The target was an NYN domain-containing protein from a marine sediment metagenome.

Target sequence: MRNVGVFVDVSDFYYRIQRRFAGAKLDFEQYFIVANDYGKIYRAFAYGMQRNYEAAGFIKCLQASGFEAKYKKPKIIKCGDREIKQCNWDCGITIDVVRLIDKLDVVVLGVSNPDFIPLVKWIRDQGKEVIIFASCVPQTLKAAANVAVEITSELLQVDE

Starting minibinder sequence: GEIELSGENIFDFAMNVLKRMKELGDISDELTIDILDILVFYAEDEMDEPIEELSKKSGVSKKEVKKYVKKYRKIYMKGLEEYVEAVENQ

Predicted complex (target, then binder):
Amino acid sequence: MRNVGVFVDVSDFYYRIQRRFAGAKLDFEQYFIVANDYGKIYRAFAYGMQRNYEAAGFIKCLQASGFEAKYKKPKIIKCGDREIKQCNWDCGITIDVVRLIDKLDVVVLGVSNPDFIPLVKWIRDQGKEVIIFASCVPQTLKAAANVAVEITSELLQVDE
Amino acid sequence: GEIELSGENIFDFAMNVLKRMKELGDISDELTIDILDILVFYAEDEMDEPIEELSKKSGVSKKEVKKYVKKYRKIYMKGLEEYVEAVENQ
């Protein structure tokens, strides 16, 4: 049975799904179930940037769905006389994929940002399958991946 | 000025830093990657808890983990300097 790693950028998902589906929310339990069709889920991560008190309830929901939740707040790193703003998960997701790649046969990425194209190509270069499972996936990202799966209305929560 | 850590250059940054850390060869690749994760995710004043967690996971003392974090942070900061130069030359 193939090992699947799941890496979902939750902050990115909220804005794209809300825009496309009039504020609907993703059903992360259903997302996990669909990802599990590609093999046995070895690890599944969800990456967020929300405030702590609101994040606590959401974190419990993600964990109940099968995800390991990673949350951080935006940070400023002083580098000489420059300041570097760290306000996304791009680097963290990249590192998590790279550190686990030898344990995985399939990588499911819940991302729509084409900045992930280099990571997608690298995963394939390691001989692994990469699936983009997201909403509004740009054609350039689809073309880089082995499979692109679009989020449909059946993956959205029915009640508010 | 303020520069955002994002964009297509982020993959090259992450891989170059990781490669340089692995080339030191004084700890396992697994521990090296775990240290990089701490450097990426946590501000310097937030590292005590994740260092203690890594110490328990790895079986390496907290003192030794702190030592490697300090050493490897120099490589991480050098990589950030190169990232800033690359962004500013665009």

All structures and binding outcomes here were predicted from models of the interface, and none was measured.

The first mutant was E4W, in the binder's N-terminal loop, where the glutamate rested against target C87. It came out level with the parent, the starting design, in the prediction and was not kept. The tryptophan reached target K85 as well, and binder E2 gained a salt bridge to that lysine, but binder I3 lost a backbone hydrogen bond to target E83. These may have cancelled out.

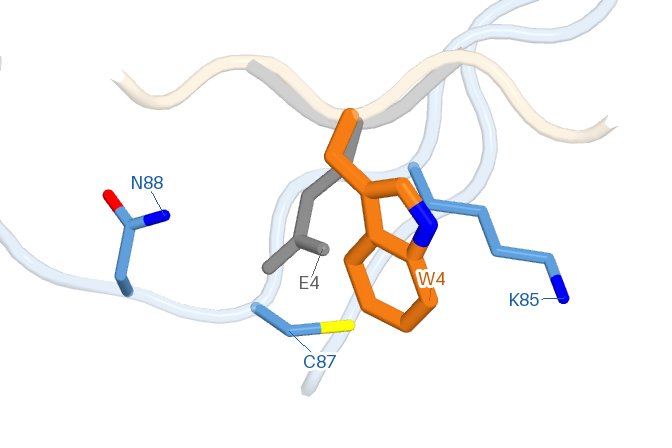
E4W beside target K85, C87 and N88, with the old side chain in gray, the new one in orange and target residues in blue. In every panel, a dashed line is a polar contact in that particular model; the text follows the consensus of the predictions, so the two can differ.

S6N changed a serine in the same loop that only grazed target N88 and D90. The prediction was essentially unchanged, so the parent stayed. Asparagine grazed the same residues, suggesting that neither polar side chain contributed much.

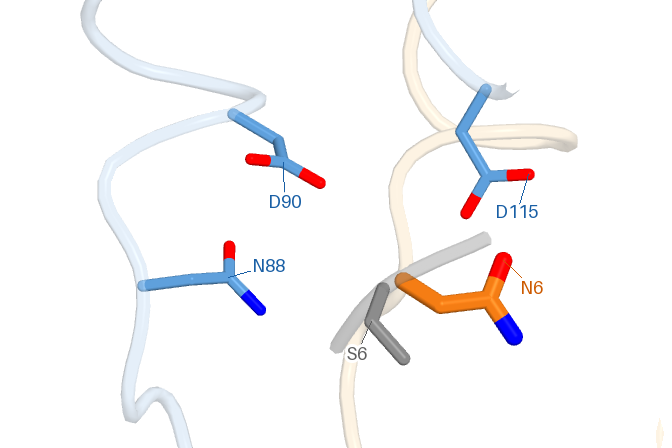
S6N with target N88, D90 and D115.

In E2T+V40L, the loop glutamate had leaned on target K85, while the helix 2 valine had contacted target C91 and made a backbone hydrogen bond to Q86. This mutant came out ahead in the prediction and became the parent. T2 lay against target E83 and hydrogen-bonded to it. L40 kept the valine's contacts, adding target I95 and a backbone hydrogen bond to K75. Removing a negative charge near E83 and extending a hydrophobic side chain could each have helped, but neither was tested alone.

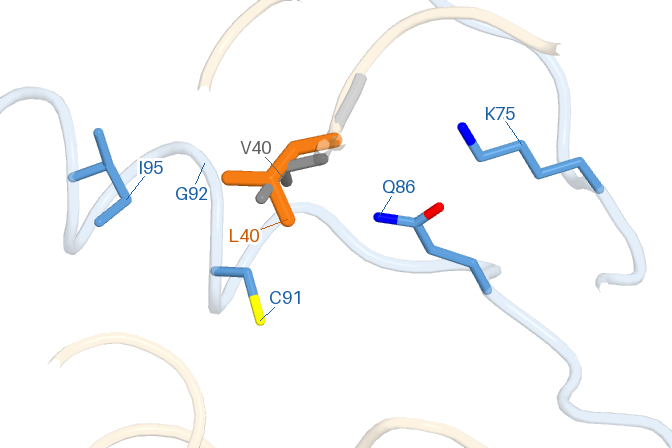
V40L with target K75, Q86, C91, G92 and I95.

L36R+F41L altered two helix 2 residues: the leucine had touched target I95, and the phenylalanine had sat against target Y71, K72 and W89. The prediction put it far behind, and it was dropped. No reliable bound arrangement emerged, so new contacts could not be read. Placing a charge against I95 or removing the aromatic ring beside W89 might each have been costly.

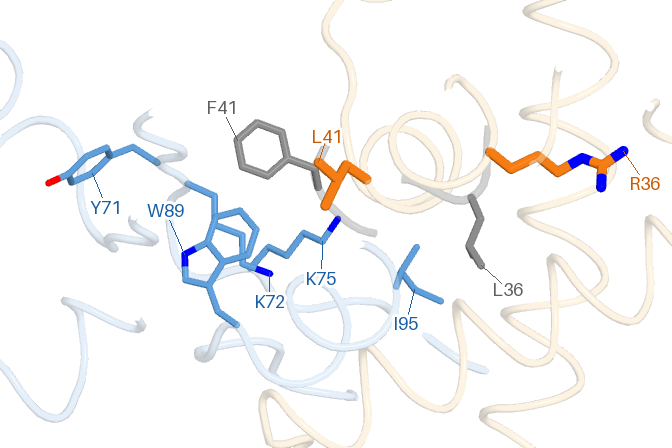
L36R+F41L laid onto the parent's pose, with target Y71, K72, K75, W89 and I95.

Next came E8P+D37E. The helix 1 glutamate had only skimmed target D115 and P118, and the helix 2 aspartate had formed a salt bridge with target R99 while lying close to the like charge of D96. The pair came out ahead in the prediction and was carried forward. P8 remained peripheral, whereas E37 bridged to target K70 as well as R99, though still near D96. Glutamate's extra reach may have helped, as may a proline that removed a charge near D115 and stiffened the start of the helix.

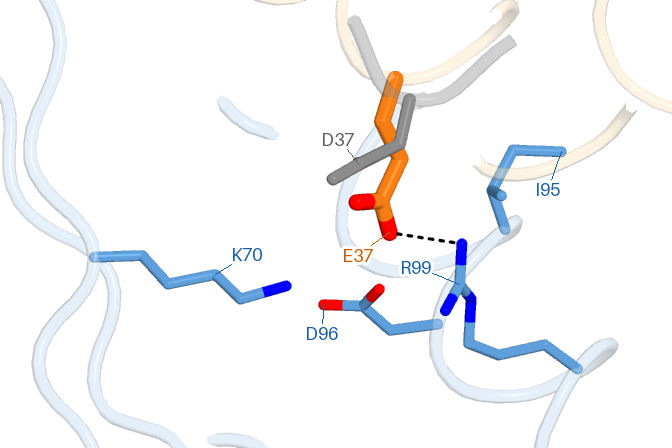
D37E with target K70, I95, D96 and R99.

F41E replaced the ring that, in this parent, lay against target K72, W89 and G92. The mutant came out far behind in the prediction and was discarded. The model could not place the binder with any certainty. Since F41 changed alone, its importance was clearer here: a carboxylate probably could not replace a broad nonpolar face against tryptophan, even with lysines nearby.

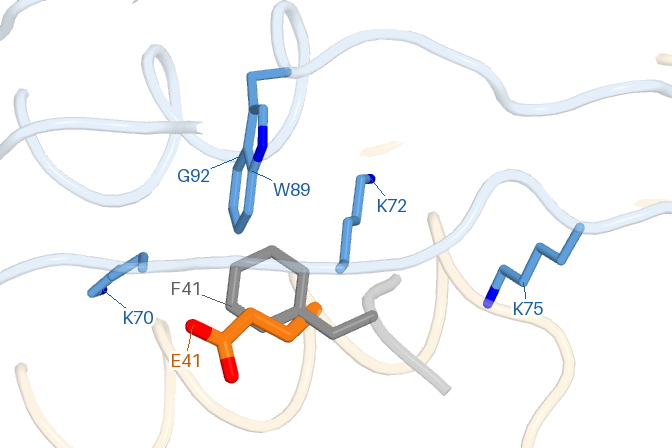
F41E laid onto the parent's pose, with target K70, K72, K75, W89 and G92.

A14P changed a helix 1 alanine in light contact with target T94 and I95. In the prediction it fell behind the parent, which was retained. Proline pressed more closely on both and on target C91, while binder I10 shifted from C91 toward target D115 and F116. Proline lacks the backbone NH needed within a helix, so distortion probably outweighed the added packing.

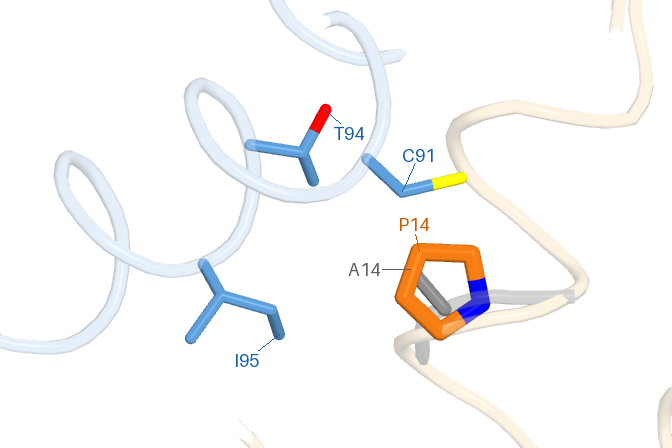
A14P with target C91, T94 and I95.

P8R+F11R also lay in helix 1, where the proline brushed target D115 and P118 and the phenylalanine nestled among target T94, P118, L119 and W122. It came out far behind in the prediction and was set aside. R8 merely brushed D115. R11 kept P118 and W122 but lost T94 and L119, and binder G7 lost its backbone hydrogen bond to D115. A charge in that largely hydrophobic patch was the likelier cause, although losing the proline could have contributed.

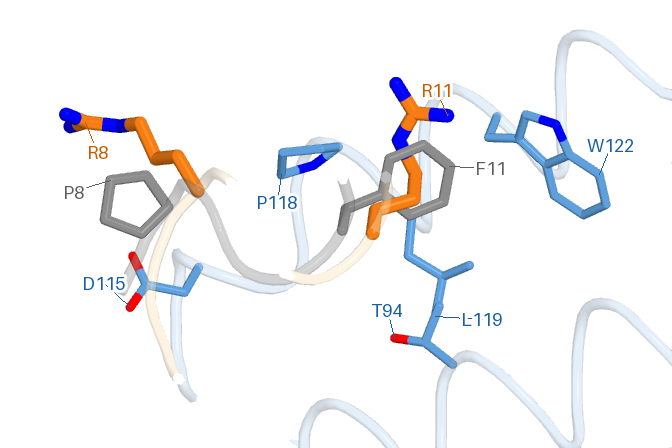
P8R+F11R with target T94, D115, P118, L119 and W122.

E88Q neutralized a helix 4 glutamate that formed a salt bridge with target R82. Mutant and parent came out even in the prediction, and the glutamate stayed. Glutamine made only glancing contact with R82, so the bridge seemed to be worth little, as is common for charge pairs exposed to water.

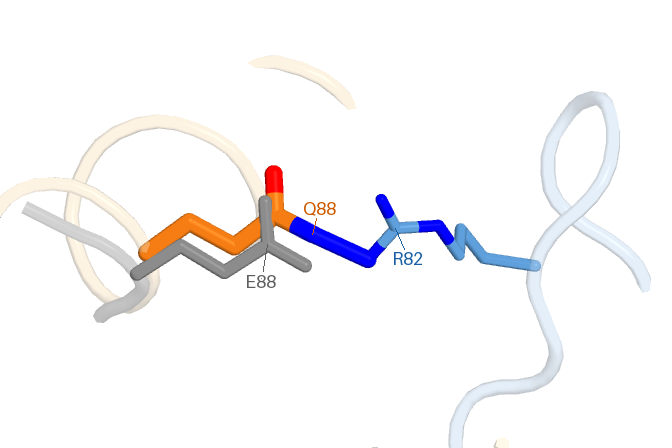
E88Q with target R82.

E88F put an aromatic ring in place of that same partner of target R82. The prediction again showed no real difference, and the parent stood. Phenylalanine found no lasting contact with the target. Elsewhere, binder Y42 gained contact with target K72 and binder E81 lost contact with target C79. Both substitutions thus suggested that position 88 carried little of the interface.

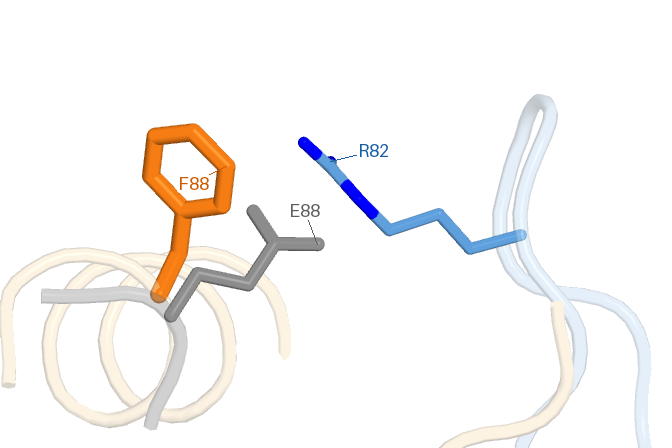
E88F with target R82.

A43G removed a methyl group from the loop after helix 2, where alanine just reached target K75. It tied with the parent in the prediction and was not adopted. Glycine made no persistent contact, implying that the methyl group had added little.

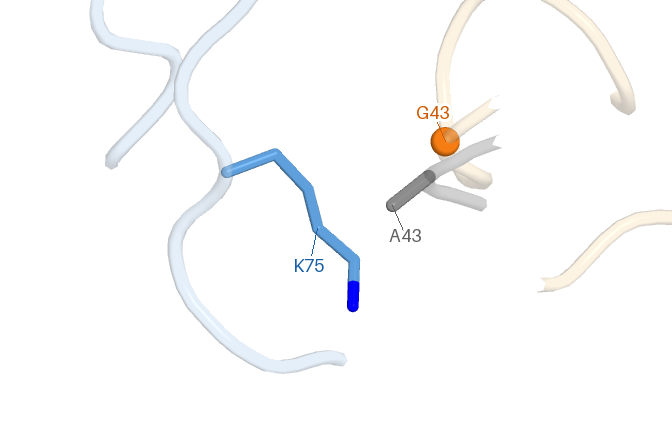
A43G with target K75.

L5N+S6Y returned to the N-terminal loop. The leucine had lain against target Q86 and C91, with backbone hydrogen bonds to K85 and N88, and the serine had skimmed target N88 and D115. The mutant landed far behind in the prediction and was dropped. N5 had no stable contact, Y6 only grazed target K121, and binder I3 lost its backbone pairing with target E83 and K85. The loop had apparently left its site, perhaps for want of the leucine's hydrophobic anchoring or because tyrosine was too bulky.

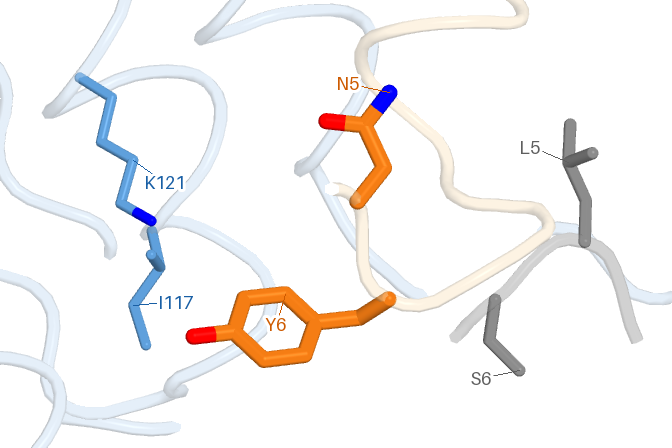
L5N+S6Y with target I117 and K121, the parent binder laid onto the mutant's pose.

L5K+F11Y changed that same leucine, beside target Q86 and C91, together with the phenylalanine among target T94, P118, L119 and W122. This pair came out far behind in the prediction, leaving the parent in place. No trustworthy complex was obtained. Lysine brought a charge, and tyrosine a hydroxyl, to sites that had held nonpolar groups, and either or both could have been responsible.

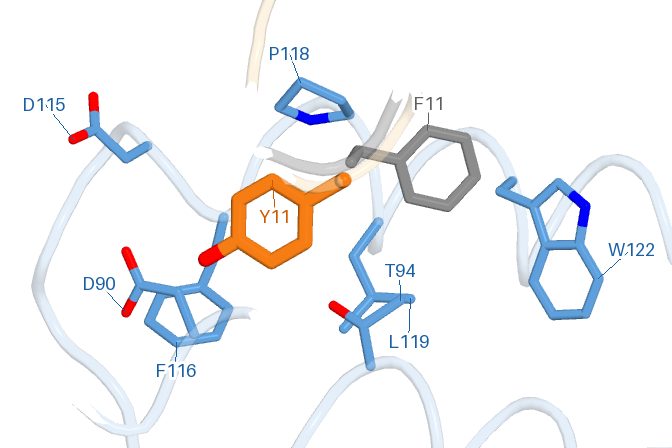
F11Y with target D90, T94, D115, F116, P118, L119 and W122.

In G1R+F13I, the terminal glycine had paired through its backbone with target E83, and the helix 1 phenylalanine had rested on target C91. The prediction placed the mutant far behind, and it was not kept. R1 preserved the backbone bond, but I13 no longer held any contact with the target. The shorter, branched isoleucine may have left a gap over C91, though an effect of the arginine could not be excluded.

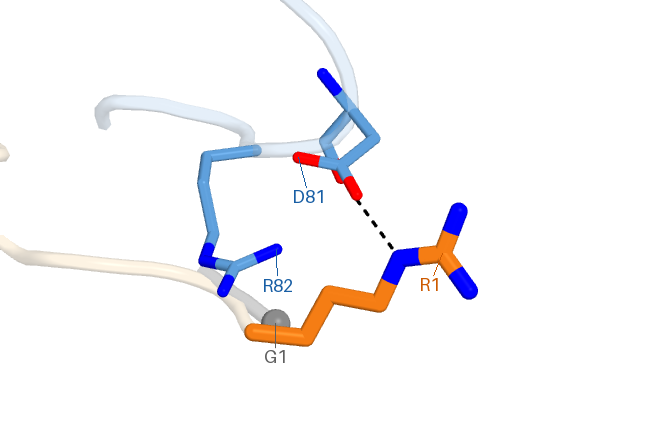
G1R with target D81 and R82.

L40Q+M77F changed the helix 2 leucine, which touched target C91 and made backbone hydrogen bonds to K75 and Q86, and a helix 4 methionine lying against target I77 and C79. It came out about level in the prediction, so the parent remained. F77 kept the methionine's partners, while Q40 made only light contacts. Binder D34 and E37 lost their salt bridges to target R99, but binder A14 settled against target T94 and I95, and binder L18 against V98. The added packing may have offset the losses.

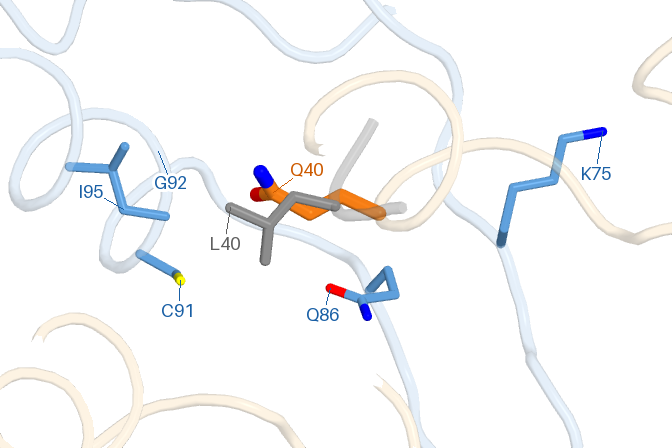
L40Q with target K75, Q86, C91, G92 and I95.

M15V shortened a helix 1 side chain that lay against target V98 and W122. It came out ahead in the prediction and became the parent. Valine only brushed V98, and binder D34 lost its bridge to target R99. The N-terminal loop also rearranged: binder I3 and L5 gained contact with target I84, and E4 with K85, while L5 gave up Q86 and its backbone bond to K85. The smaller residue may have let the binder seat differently, but the contacts did not clearly explain the gain.

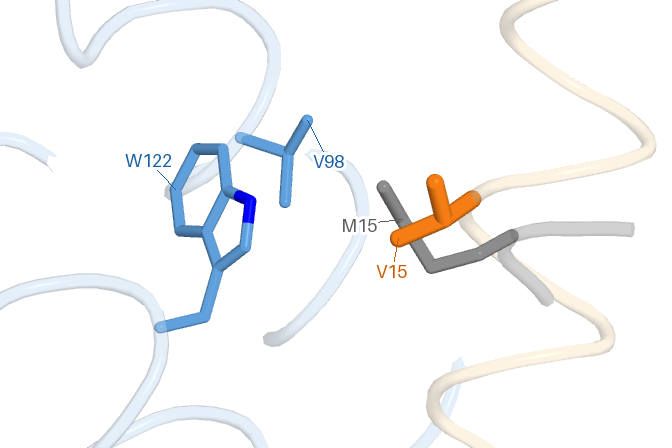
M15V with target V98 and W122.

L40V+A86I restored valine where leucine touched target C91 and made a backbone hydrogen bond to Q86, and enlarged a helix 4 alanine that had no regular target contact. The mutant came out far behind in the prediction and was discarded. V40 still reached target C91 and I95, and I86 stayed off the interface, but the loop lost the contacts with target I84 and K85 that it had gained with M15V. Leucine may have seated the binder better, or isoleucine may have disturbed the binder's own packing; the local contacts did not settle this.

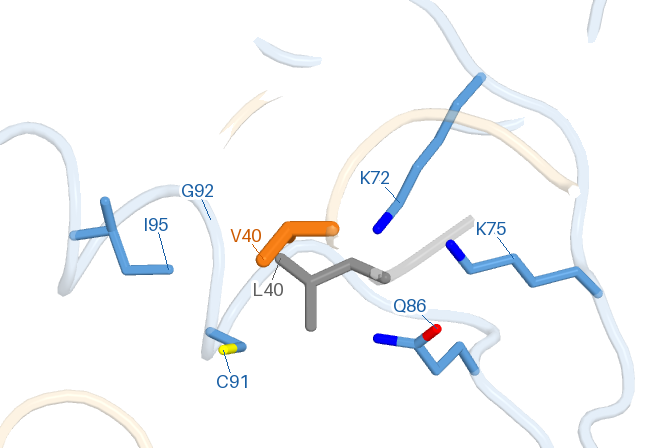
L40V with target K72, K75, Q86, C91, G92 and I95.

The best design was therefore the M15V parent, carrying E2T+E8P+M15V+D37E+V40L. It came out far ahead of the starting design in the prediction, with a confidently modelled interface.

Final sequence: GTIELSGPNIFDFAVNVLKRMKELGDISDELTIDILEILLFYAEDEMDEPIEELSKKSGVSKKEVKKYVKKYRKIYMKGLEEYVEAVENQ

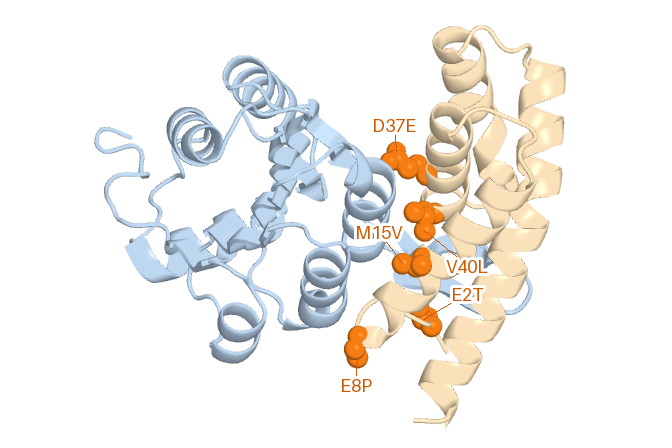
The final complex, with the target in pale blue, the binder in pale orange and the side chains that differ from the start as orange spheres.

For this target, the predictions favored hydrophobic coverage of W89, the helical face at C91, T94 and I95, and the patch formed by P118, L119 and W122. The clearest requirement was at binder position 41, where phenylalanine met target W89. Binder L5, F11, F13 and L36 also looked worth keeping nonpolar and at their original size, although each was changed only alongside another residue. Leucine was preferred to valine at binder position 40, also in paired changes, but glutamine was tolerated there together with M77F. Valine was favored over methionine at position 15.

Around that core, the predictions favored an N-terminal loop paired by its backbone with the target strand from E83 to K85. Binder T2, P8 and a glutamate at 37 reaching target K70 all belonged to favored pairs, while the changes tried singly at binder positions 4, 6, 43 and 88 made little difference. The things to avoid were charges on the main hydrophobic patches, proline within helix 1 at position 14, and changes that pulled the loop off the target strand.